The target is a bacterial putative pterin-4-alpha-carbinolamine dehydratase.

Target sequence: MTEILNDADRDALLAELGPKGWTLTDDGKGIQCQFKFGTFPEALGWMVRMGIIAEKMNHHPEWTNVYNRVDVTLTSHDAGGLTTLDAKLARKMSAD

Starting minibinder sequence: MTEEEKKFLEEMEKVFKEVDDMIGDDPDLKKLKRALKENLLKILKEPEYILEFEFSNGGVQRFPFKKQ

A model of the two together, with the target as the first chain:
Amino acid sequence: MTEILNDADRDALLAELGPKGWTLTDDGKGIQCQFKFGTFPEALGWMVRMGIIAEKMNHHPEWTNVYNRVDVTLTSHDAGGLTTLDAKLARKMSAD
Amino acid sequence: MTEEEKKFLEEMEKVFKEVDDMIGDDPDLKKLKRALKENLLKILKEPEYILEFEFSNGGVQRFPFKKQ
């Protein structure tokens, strides 16, 4: 179910994921996090696995990889705000 | 082949075994897997590479990659 998070749910999400490194984007319509790995192949392998999950959800990240680091931004461009799909994908990315 | 290239191939082999379990028989995910595998092999041939993820909705994400 894709719904824009109300203020209470957004705040709860940030309280859950903030300790894992997630923060709001400057416009408040997305969340972002940096992931670090021991090696480039580990980072790339993680991106392949998360890409499959994203495709299964039909909800895709904006991300950049530099060696062992992946910078991720999750937004729901057409929704106009942070959504339940953003939250779900962020949780899956942080659980791996 | 260098030791770094060998480790890359070993890690990618492990990843694609996991991916096979994740995708089952889904034709869109199989297409994504094949495209990703082709892109990953190009990384070994080029000093710099832009990795592309092409998703089923027609979106393409591009990632600059530089070998260490």
């Amino acid at each position: 179910m894709t719904e824009i998070l109300n203020d209470a749910d957004r705040d709860a999400l940030l309280a859950e994921l903030g300790p894992k490194g997630w923060t709001l984007t400057d416009d408040g319509k997305g969340i972002q996090c940096q992931f670090k790995f021991g090696t480039f192949p580990e980072a790339l392998g993680w991106m392949v696995r998360m890409g499959i999950i994203a495709e299964k959800m039909n909800h895709h990240p904006e991300w950049t990889n530099v060696y062992n680091r992946v910078d991720v931004t999750l937004t729901s461009h057409d929704a106009g705000g942070l959504t339940t799909l953003d939250a779900k994908l962020a949780r899956k990315m942080s659980a791996d | 082949m260098t030791e770094e290239e060998k480790k890359f191939l070993e890690e990618m082999e492990k990843v694609f075994k996991e991916v096979d379990d994740m995708i089952g028989d889904d034709p869109d995910l199989k297409k994504l897997k094949r495209a990703l595998k082709e892109n990953l092999l190009k990384i070994l041939k080029e000093p710099e590479y832009i990795l592309e993820f092409e998703f089923s909705n027609g979106g393409v994400q591009r990632f600059p990659f530089k070998k260490q």

The structures and binding effects described here all come from computation, and none has been measured.

The first variant has leucine in place of Gln61, glutamine in place of Phe63 and isoleucine in place of Pro64, all on the binder's second strand. Predicted binding goes up from the starting design, and this variant becomes the reference for comparison and further changes. Ile64 forms a backbone hydrogen bond with target Asn65, which proline only grazes. Leu61 gives up glutamine's hydrogen bond to target Pro61, while Gln63 keeps target Trp63 but loses target Met47. Better pairing of binder and target strands may outweigh the losses, though no one substitution can be credited.

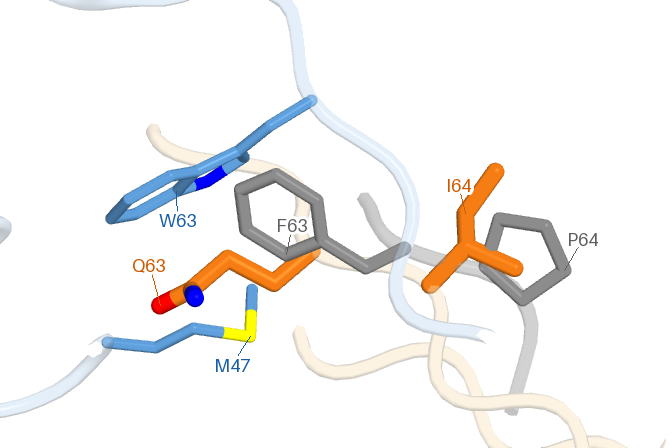
Glutamine in place of Phe63 and isoleucine in place of Pro64 near target Met47 and Trp63, with the old binder overlaid on the new pose (old side chains gray, new ones orange, target residues blue). Only one of the repeated predictions is pictured each time, with dashes for its possible hydrogen bonds; the description keeps to bonds found in a majority of the models.

With alanine in place of Val19, phenylalanine in place of Leu29 and arginine in place of Lys67, the predicted affinity is lower, and the reference stands. Val19, on the first helix, rests against target Val48, Arg49 and Ile52, whereas alanine only just reaches Arg49. Phe29, on the second helix, trades target Glu55 and Lys56 for Val48 and Ile52, and Arg67 stays marginal. The ring apparently cannot make up for the first helix's loosened hold on these hydrophobic residues.

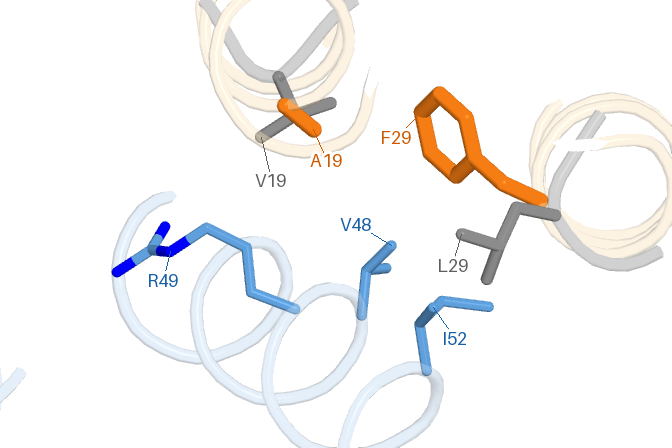
Phenylalanine in place of Leu29 and alanine in place of Val19 near target Val48, Arg49 and Ile52, with the old binder overlaid on the new pose.

Between the reference and a variant with glycine in place of Leu36 and tyrosine in place of Leu40, the better predicted binder is the reference. The variant cannot be placed reliably on the target. These second-helix leucines only brush target Val48 and Leu44, respectively, so the cause may lie in the binder's fold: glycine destabilizes helices, and tyrosine needs more room than leucine.

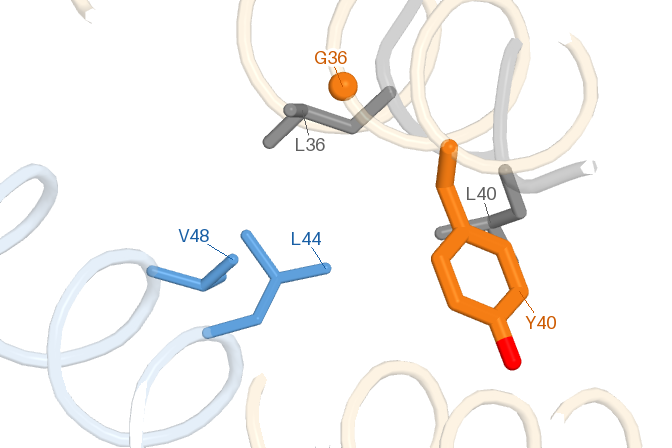
Tyrosine in place of Leu40 and glycine in place of Leu36, with target Leu44 and Val48.

For glycine in place of Glu18, serine in place of Ile23 and lysine in place of binder Leu44, the call is that predicted binding is down. In the reference, Ile23 meets target Ile52, binder Leu44 meets target Phe40, and Glu18 hardly reaches target Arg49. The variant's bound position is uncertain. Putting polar groups at hydrophobic contacts is a plausible cost, as is glycine within a helix.

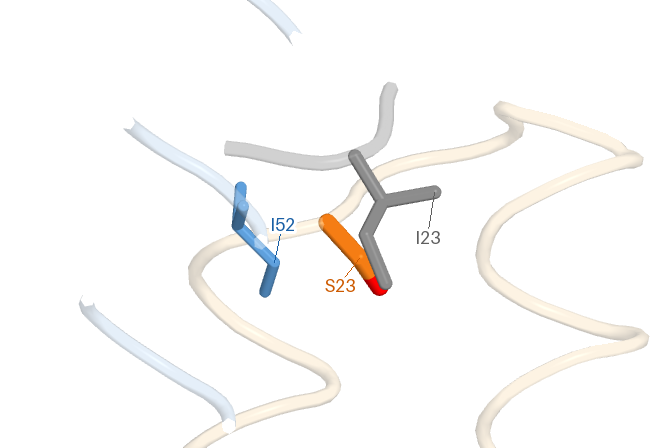
Serine in place of Ile23, with target Ile52.

With valine in place of Phe16 alone, modelled binding goes down. Phe16 reaches from the first helix to target Val48, and no dependable arrangement of the complex emerges without it. Valine is also hydrophobic but is shorter and less suited to a helix, which suggests that being nonpolar is not enough here.

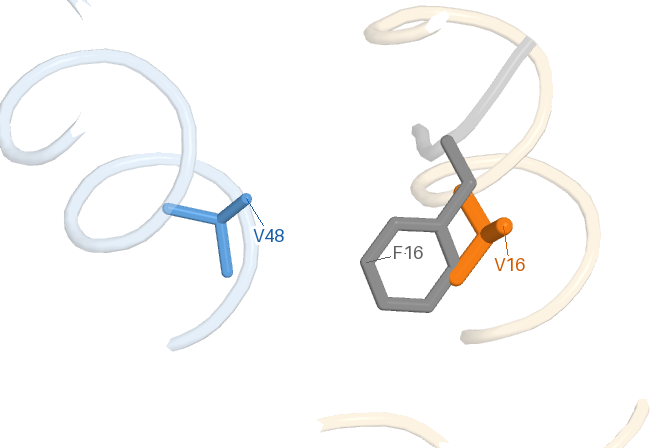
Valine in place of Phe16, with target Val48.

After serine goes in place of Val19, proline in place of Leu40 and tyrosine in place of Phe55, the predicted affinity is far lower. The reference uses Val19 against target Val48, Arg49 and Ile52, and Phe55 against target Glu55. The variant's model is too uncertain to show new contacts. Proline may break the second helix and serine is a poor match for a hydrophobic patch, but the effects cannot be separated.

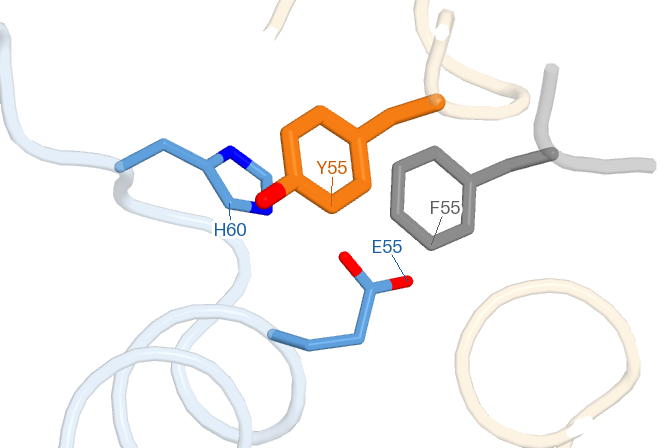
Tyrosine in place of Phe55, with target Glu55 and His60.

Of the reference and a variant with valine in place of Phe53 and serine in place of Gly59, the variant is predicted to bind better, and it becomes the reference. Neither the outgoing phenylalanine nor valine holds a consistent target contact at position 53. Ser59 comes lightly against target Asn58 and His60, and binder Gln63 picks up target Met47. These small shifts do not clearly explain the gain.

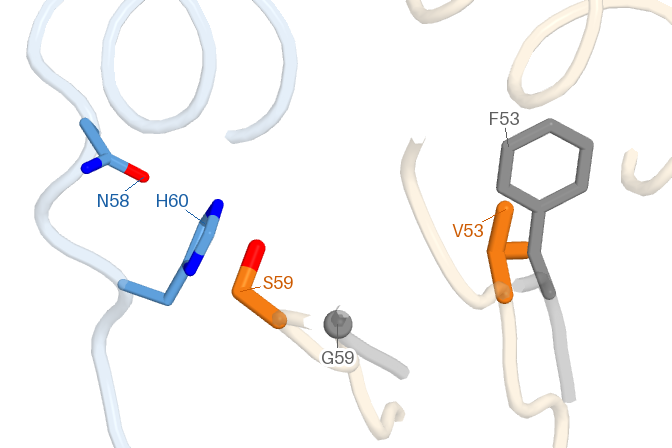
Serine in place of Gly59 and valine in place of Phe53, with target Asn58 and His60.

The call for asparagine in place of Ser59 and threonine in place of Ile64 is that computed binding is flat, so neither is kept. Asn59 gains a hydrogen bond to target Asn58 as binder Asn57 loses its own, possibly an even trade. Thr64 preserves both the contact with target Thr64 and the backbone bond to target Asn65.

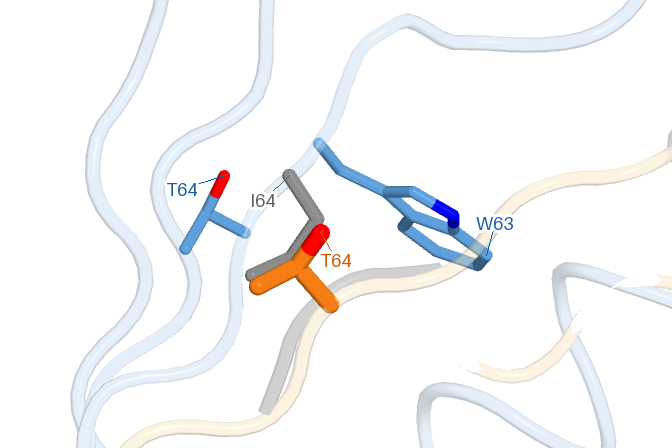
Threonine in place of Ile64, with target Trp63 and Thr64.

With phenylalanine in place of Gln63, a return to the starting residue, predicted binding goes up sharply. This variant is the new reference. Both side chains lie against target Met47 and Trp63, but an aromatic ring probably suits that nonpolar surface much better than an amide, which is costly to remove from water. Binder Met12 also gains target Pro41, and binder Leu32 gains target Gly51 and Ile52. In hindsight, the first variant likely improved in spite of its glutamine.

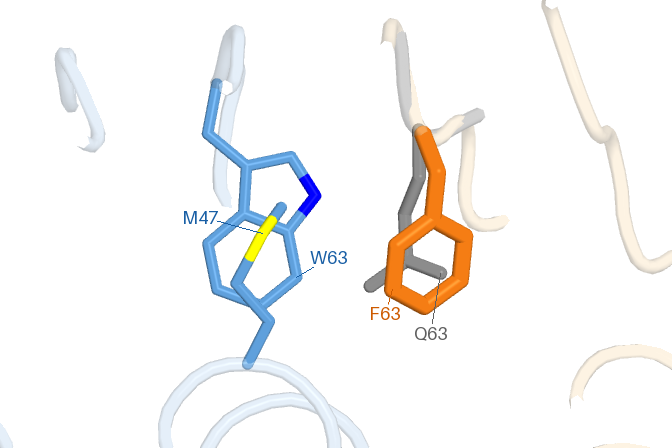
Phenylalanine in place of Gln63, with target Met47 and Trp63.

With asparagine in place of Ser59 on its own, the expected affinity is about the same, and serine stays. A hydrogen bond to target Asn58 replaces glancing contacts with target Glu55, Asn58 and His60. Such a bond may bring little net benefit when water can satisfy the same groups.

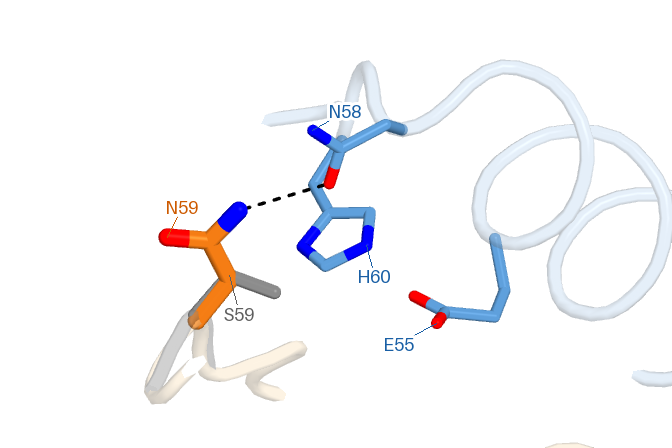
Asparagine in place of Ser59, with target Glu55, Asn58 and His60.

Between the reference and a variant with valine in place of binder Leu44, neither is clearly the better predicted binder, so leucine remains. Both side chains reach target Phe40 from the second helix. A smaller hydrophobic residue seems sufficient for this contact.

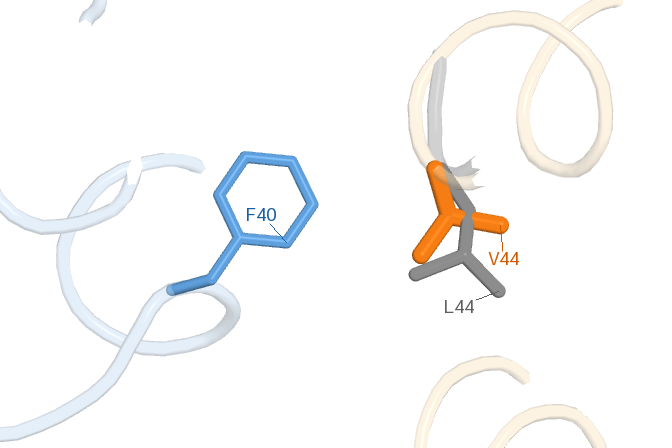
Valine in place of binder Leu44, with target Phe40.

For valine in place of Leu36 and tyrosine in place of Leu61, the prediction is that binding is far down. Tyr61 meets the same target residues that leucine now does: Gly51, His60, Pro61 and Trp63. However, binder Phe55 loses its contact with target His60, binder Val60 loses its backbone hydrogen bond there, and binder Phe16 parts from target Val48. The larger tyrosine may wedge the surfaces apart, although Val36, which has little target contact, could also disturb the binder's core.

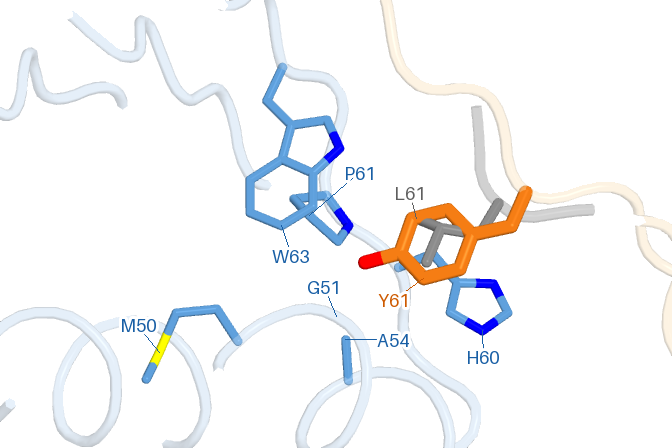
Tyrosine in place of Leu61, with target Met50, Gly51, Ala54, His60, Pro61 and Trp63.

With glycine in place of Phe55 and aspartate in place of Asn57, modelled binding stays roughly put, and the reference is unchanged. Gly55 gives up most of the ring's contact with target Glu55 and His60, while Asp57 keeps the hydrogen bond to target Asn58. Binder Ser59 now bonds to that asparagine too, which may offset some of the loss. The ring appears dispensable, at least in this combination.

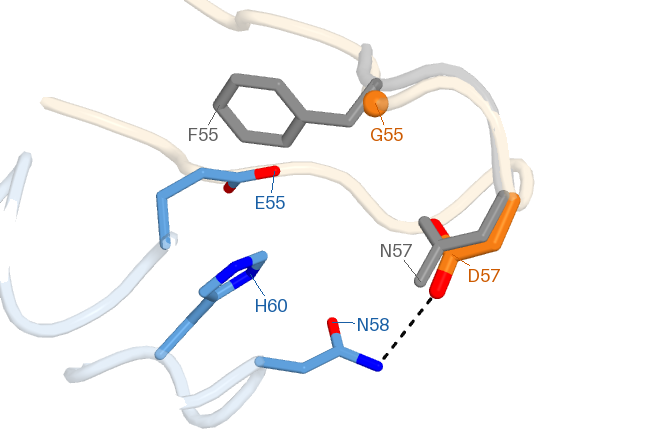
Glycine in place of Phe55 and aspartate in place of Asn57, with target Glu55, Asn58 and His60.

After methionine goes in place of Val19, aspartate in place of binder Leu44 and arginine in place of Phe55, the computed affinity is much lower. This is despite Arg55 forming a salt bridge with target Glu55 and a hydrogen bond with target Asn58. Met19 keeps target Ile52 but exchanges target Val48 for Arg49, and Asp44 sets a charge against target Phe40, which binder Ile43 no longer contacts. Damage to the hydrophobic contacts probably outweighs the new polar ones.

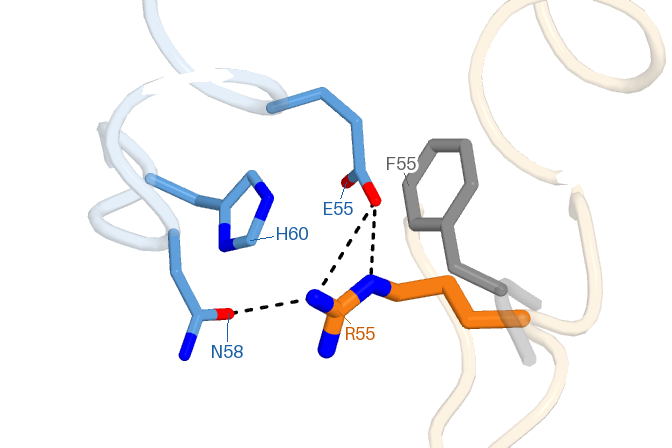
Arginine in place of Phe55, with target Glu55, Asn58 and His60.

Of the reference and a variant with asparagine in place of Leu32, glutamine in place of Phe65 and serine in place of Lys66, the reference is by far the better predicted binder. Its Leu32 covers target Gly51 and Ile52, and its Phe65 covers target Leu44, Met47 and Asn65. Lys66 lies along target Thr64 and pairs its backbone with target Asn65 and Tyr67. The variant yields no trustworthy bound structure, plausibly because amides replace hydrophobic anchors on both helix and strand.

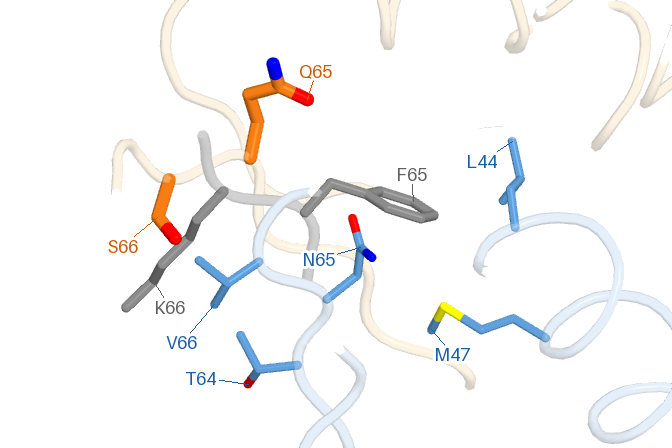
Glutamine in place of Phe65 and serine in place of Lys66 near target Leu44, Met47, Thr64, Asn65 and Val66, with the variant overlaid on the earlier design's pose.

The call for glycine in place of Ser59 and proline in place of Ile64, both starting residues, is that predicted binding is flat. Neither is adopted. Gly59 skims target His60. Pro64 touches target Trp63 and Thr64 and retains the backbone bond with target Asn65, presumably through its carbonyl, since proline has no amide hydrogen. Strand pairing therefore does not seem to require isoleucine, and the earlier gains may owe more to Leu61 and Val53, though neither is tested alone.

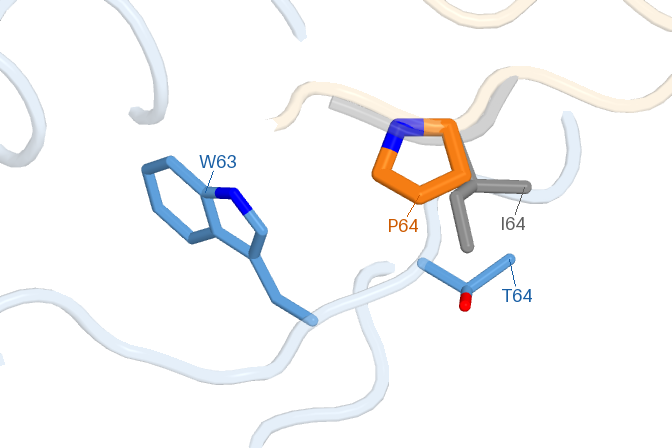
Proline in place of Ile64, with target Trp63 and Thr64.

With glutamate in place of Pro27 and methionine in place of Tyr49, expected binding holds about level, and the reference stands. Neither position engages the target consistently before or after, which probably explains the tolerance. Binder Phe65 loses touch with target Met47 at no evident cost.

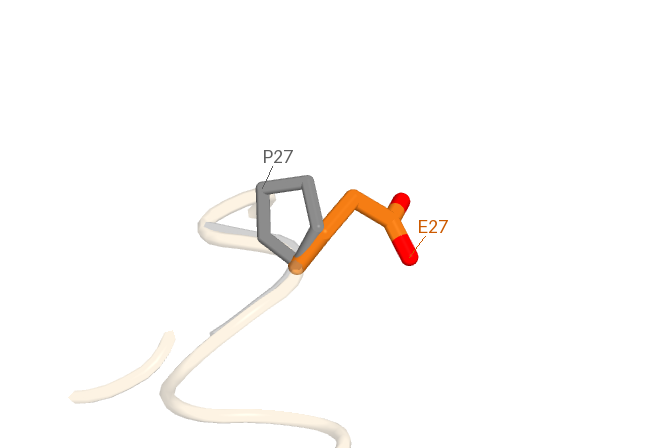
Glutamate in place of Pro27, with no target residue near enough to draw.

With histidine in place of Val60, the predicted affinity is essentially the same, so valine is retained. Either residue hydrogen-bonds to target His60 through the backbone, an interaction likely to depend little on the binder's side chain.

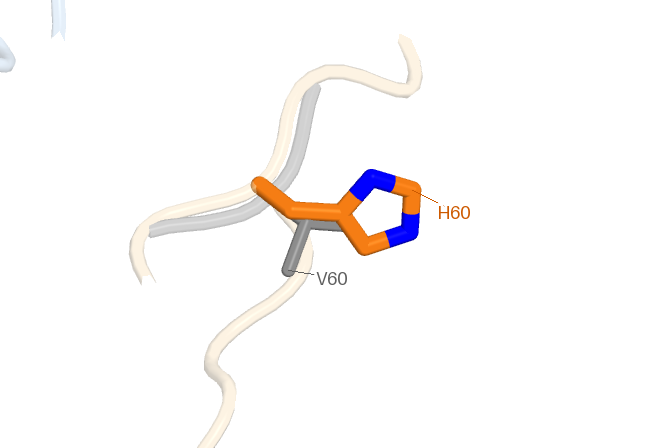
Histidine in place of Val60, with no target residue close enough to show.

Between the reference and a variant with tyrosine in place of Phe8 and phenylalanine in place of both Ile64 and Lys67, the predictions favor neither. Tyr8 keeps the first helix's contacts with target Phe40, Pro41 and Leu44, suggesting that either ring serves. Phe64 maintains the contact with target Thr64 and the backbone bond to target Asn65, while Phe67 only grazes target Val66 and Tyr67.

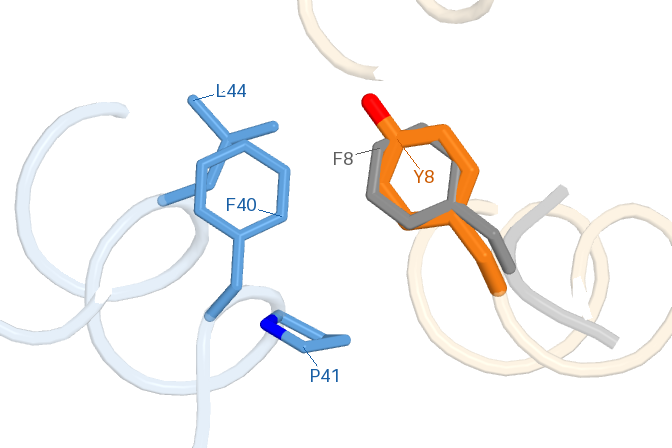
Tyrosine in place of Phe8, with target Phe40, Pro41 and Leu44.

The best design overall is the reference established by restoring Phe63. It carries valine in place of Phe53, serine in place of Gly59, leucine in place of Gln61 and isoleucine in place of Pro64. It is predicted to bind far better than the starting design, and its interface is modelled with confidence.

Final sequence: MTEEEKKFLEEMEKVFKEVDDMIGDDPDLKKLKRALKENLLKILKEPEYILEVEFSNGSVLRFIFKKQ

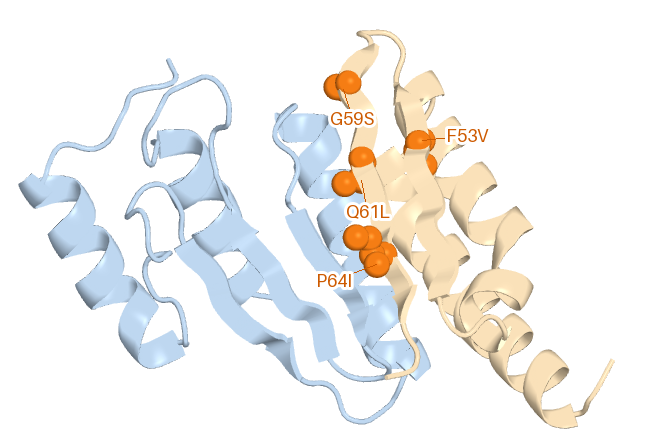
The whole final complex, with the target pale blue, the binder pale orange and side chains that differ from the start as orange spheres.

For this target, the predictions favor a binder that covers the hydrophobic face of the helix from Phe40 to Ile52 and pairs a strand with the backbone from Trp63 to Tyr67. On the binder's strand, the clearest preference is for phenylalanine over glutamine at position 63, against target Met47 and Trp63. On its first helix, position 16 favors phenylalanine over the smaller valine. Combined substitutions also point, less directly, to leucine at 61, an aromatic residue at 65, and aliphatic side chains at 19, 23 and 32 around target Ile52. Target Phe40 accepts phenylalanine or tyrosine at binder position 8, and leucine or valine at 44.

Binder positions 60 and 64 bond through the backbone and tolerate the side chains tried, while added hydrogen bonds to target Asn58 bring no clear predicted gain. The predictions disfavor variants that put polar or charged residues at the hydrophobic contacts, glycine or proline within the helices, or a bulky tyrosine at 61, although each of these appears alongside other substitutions.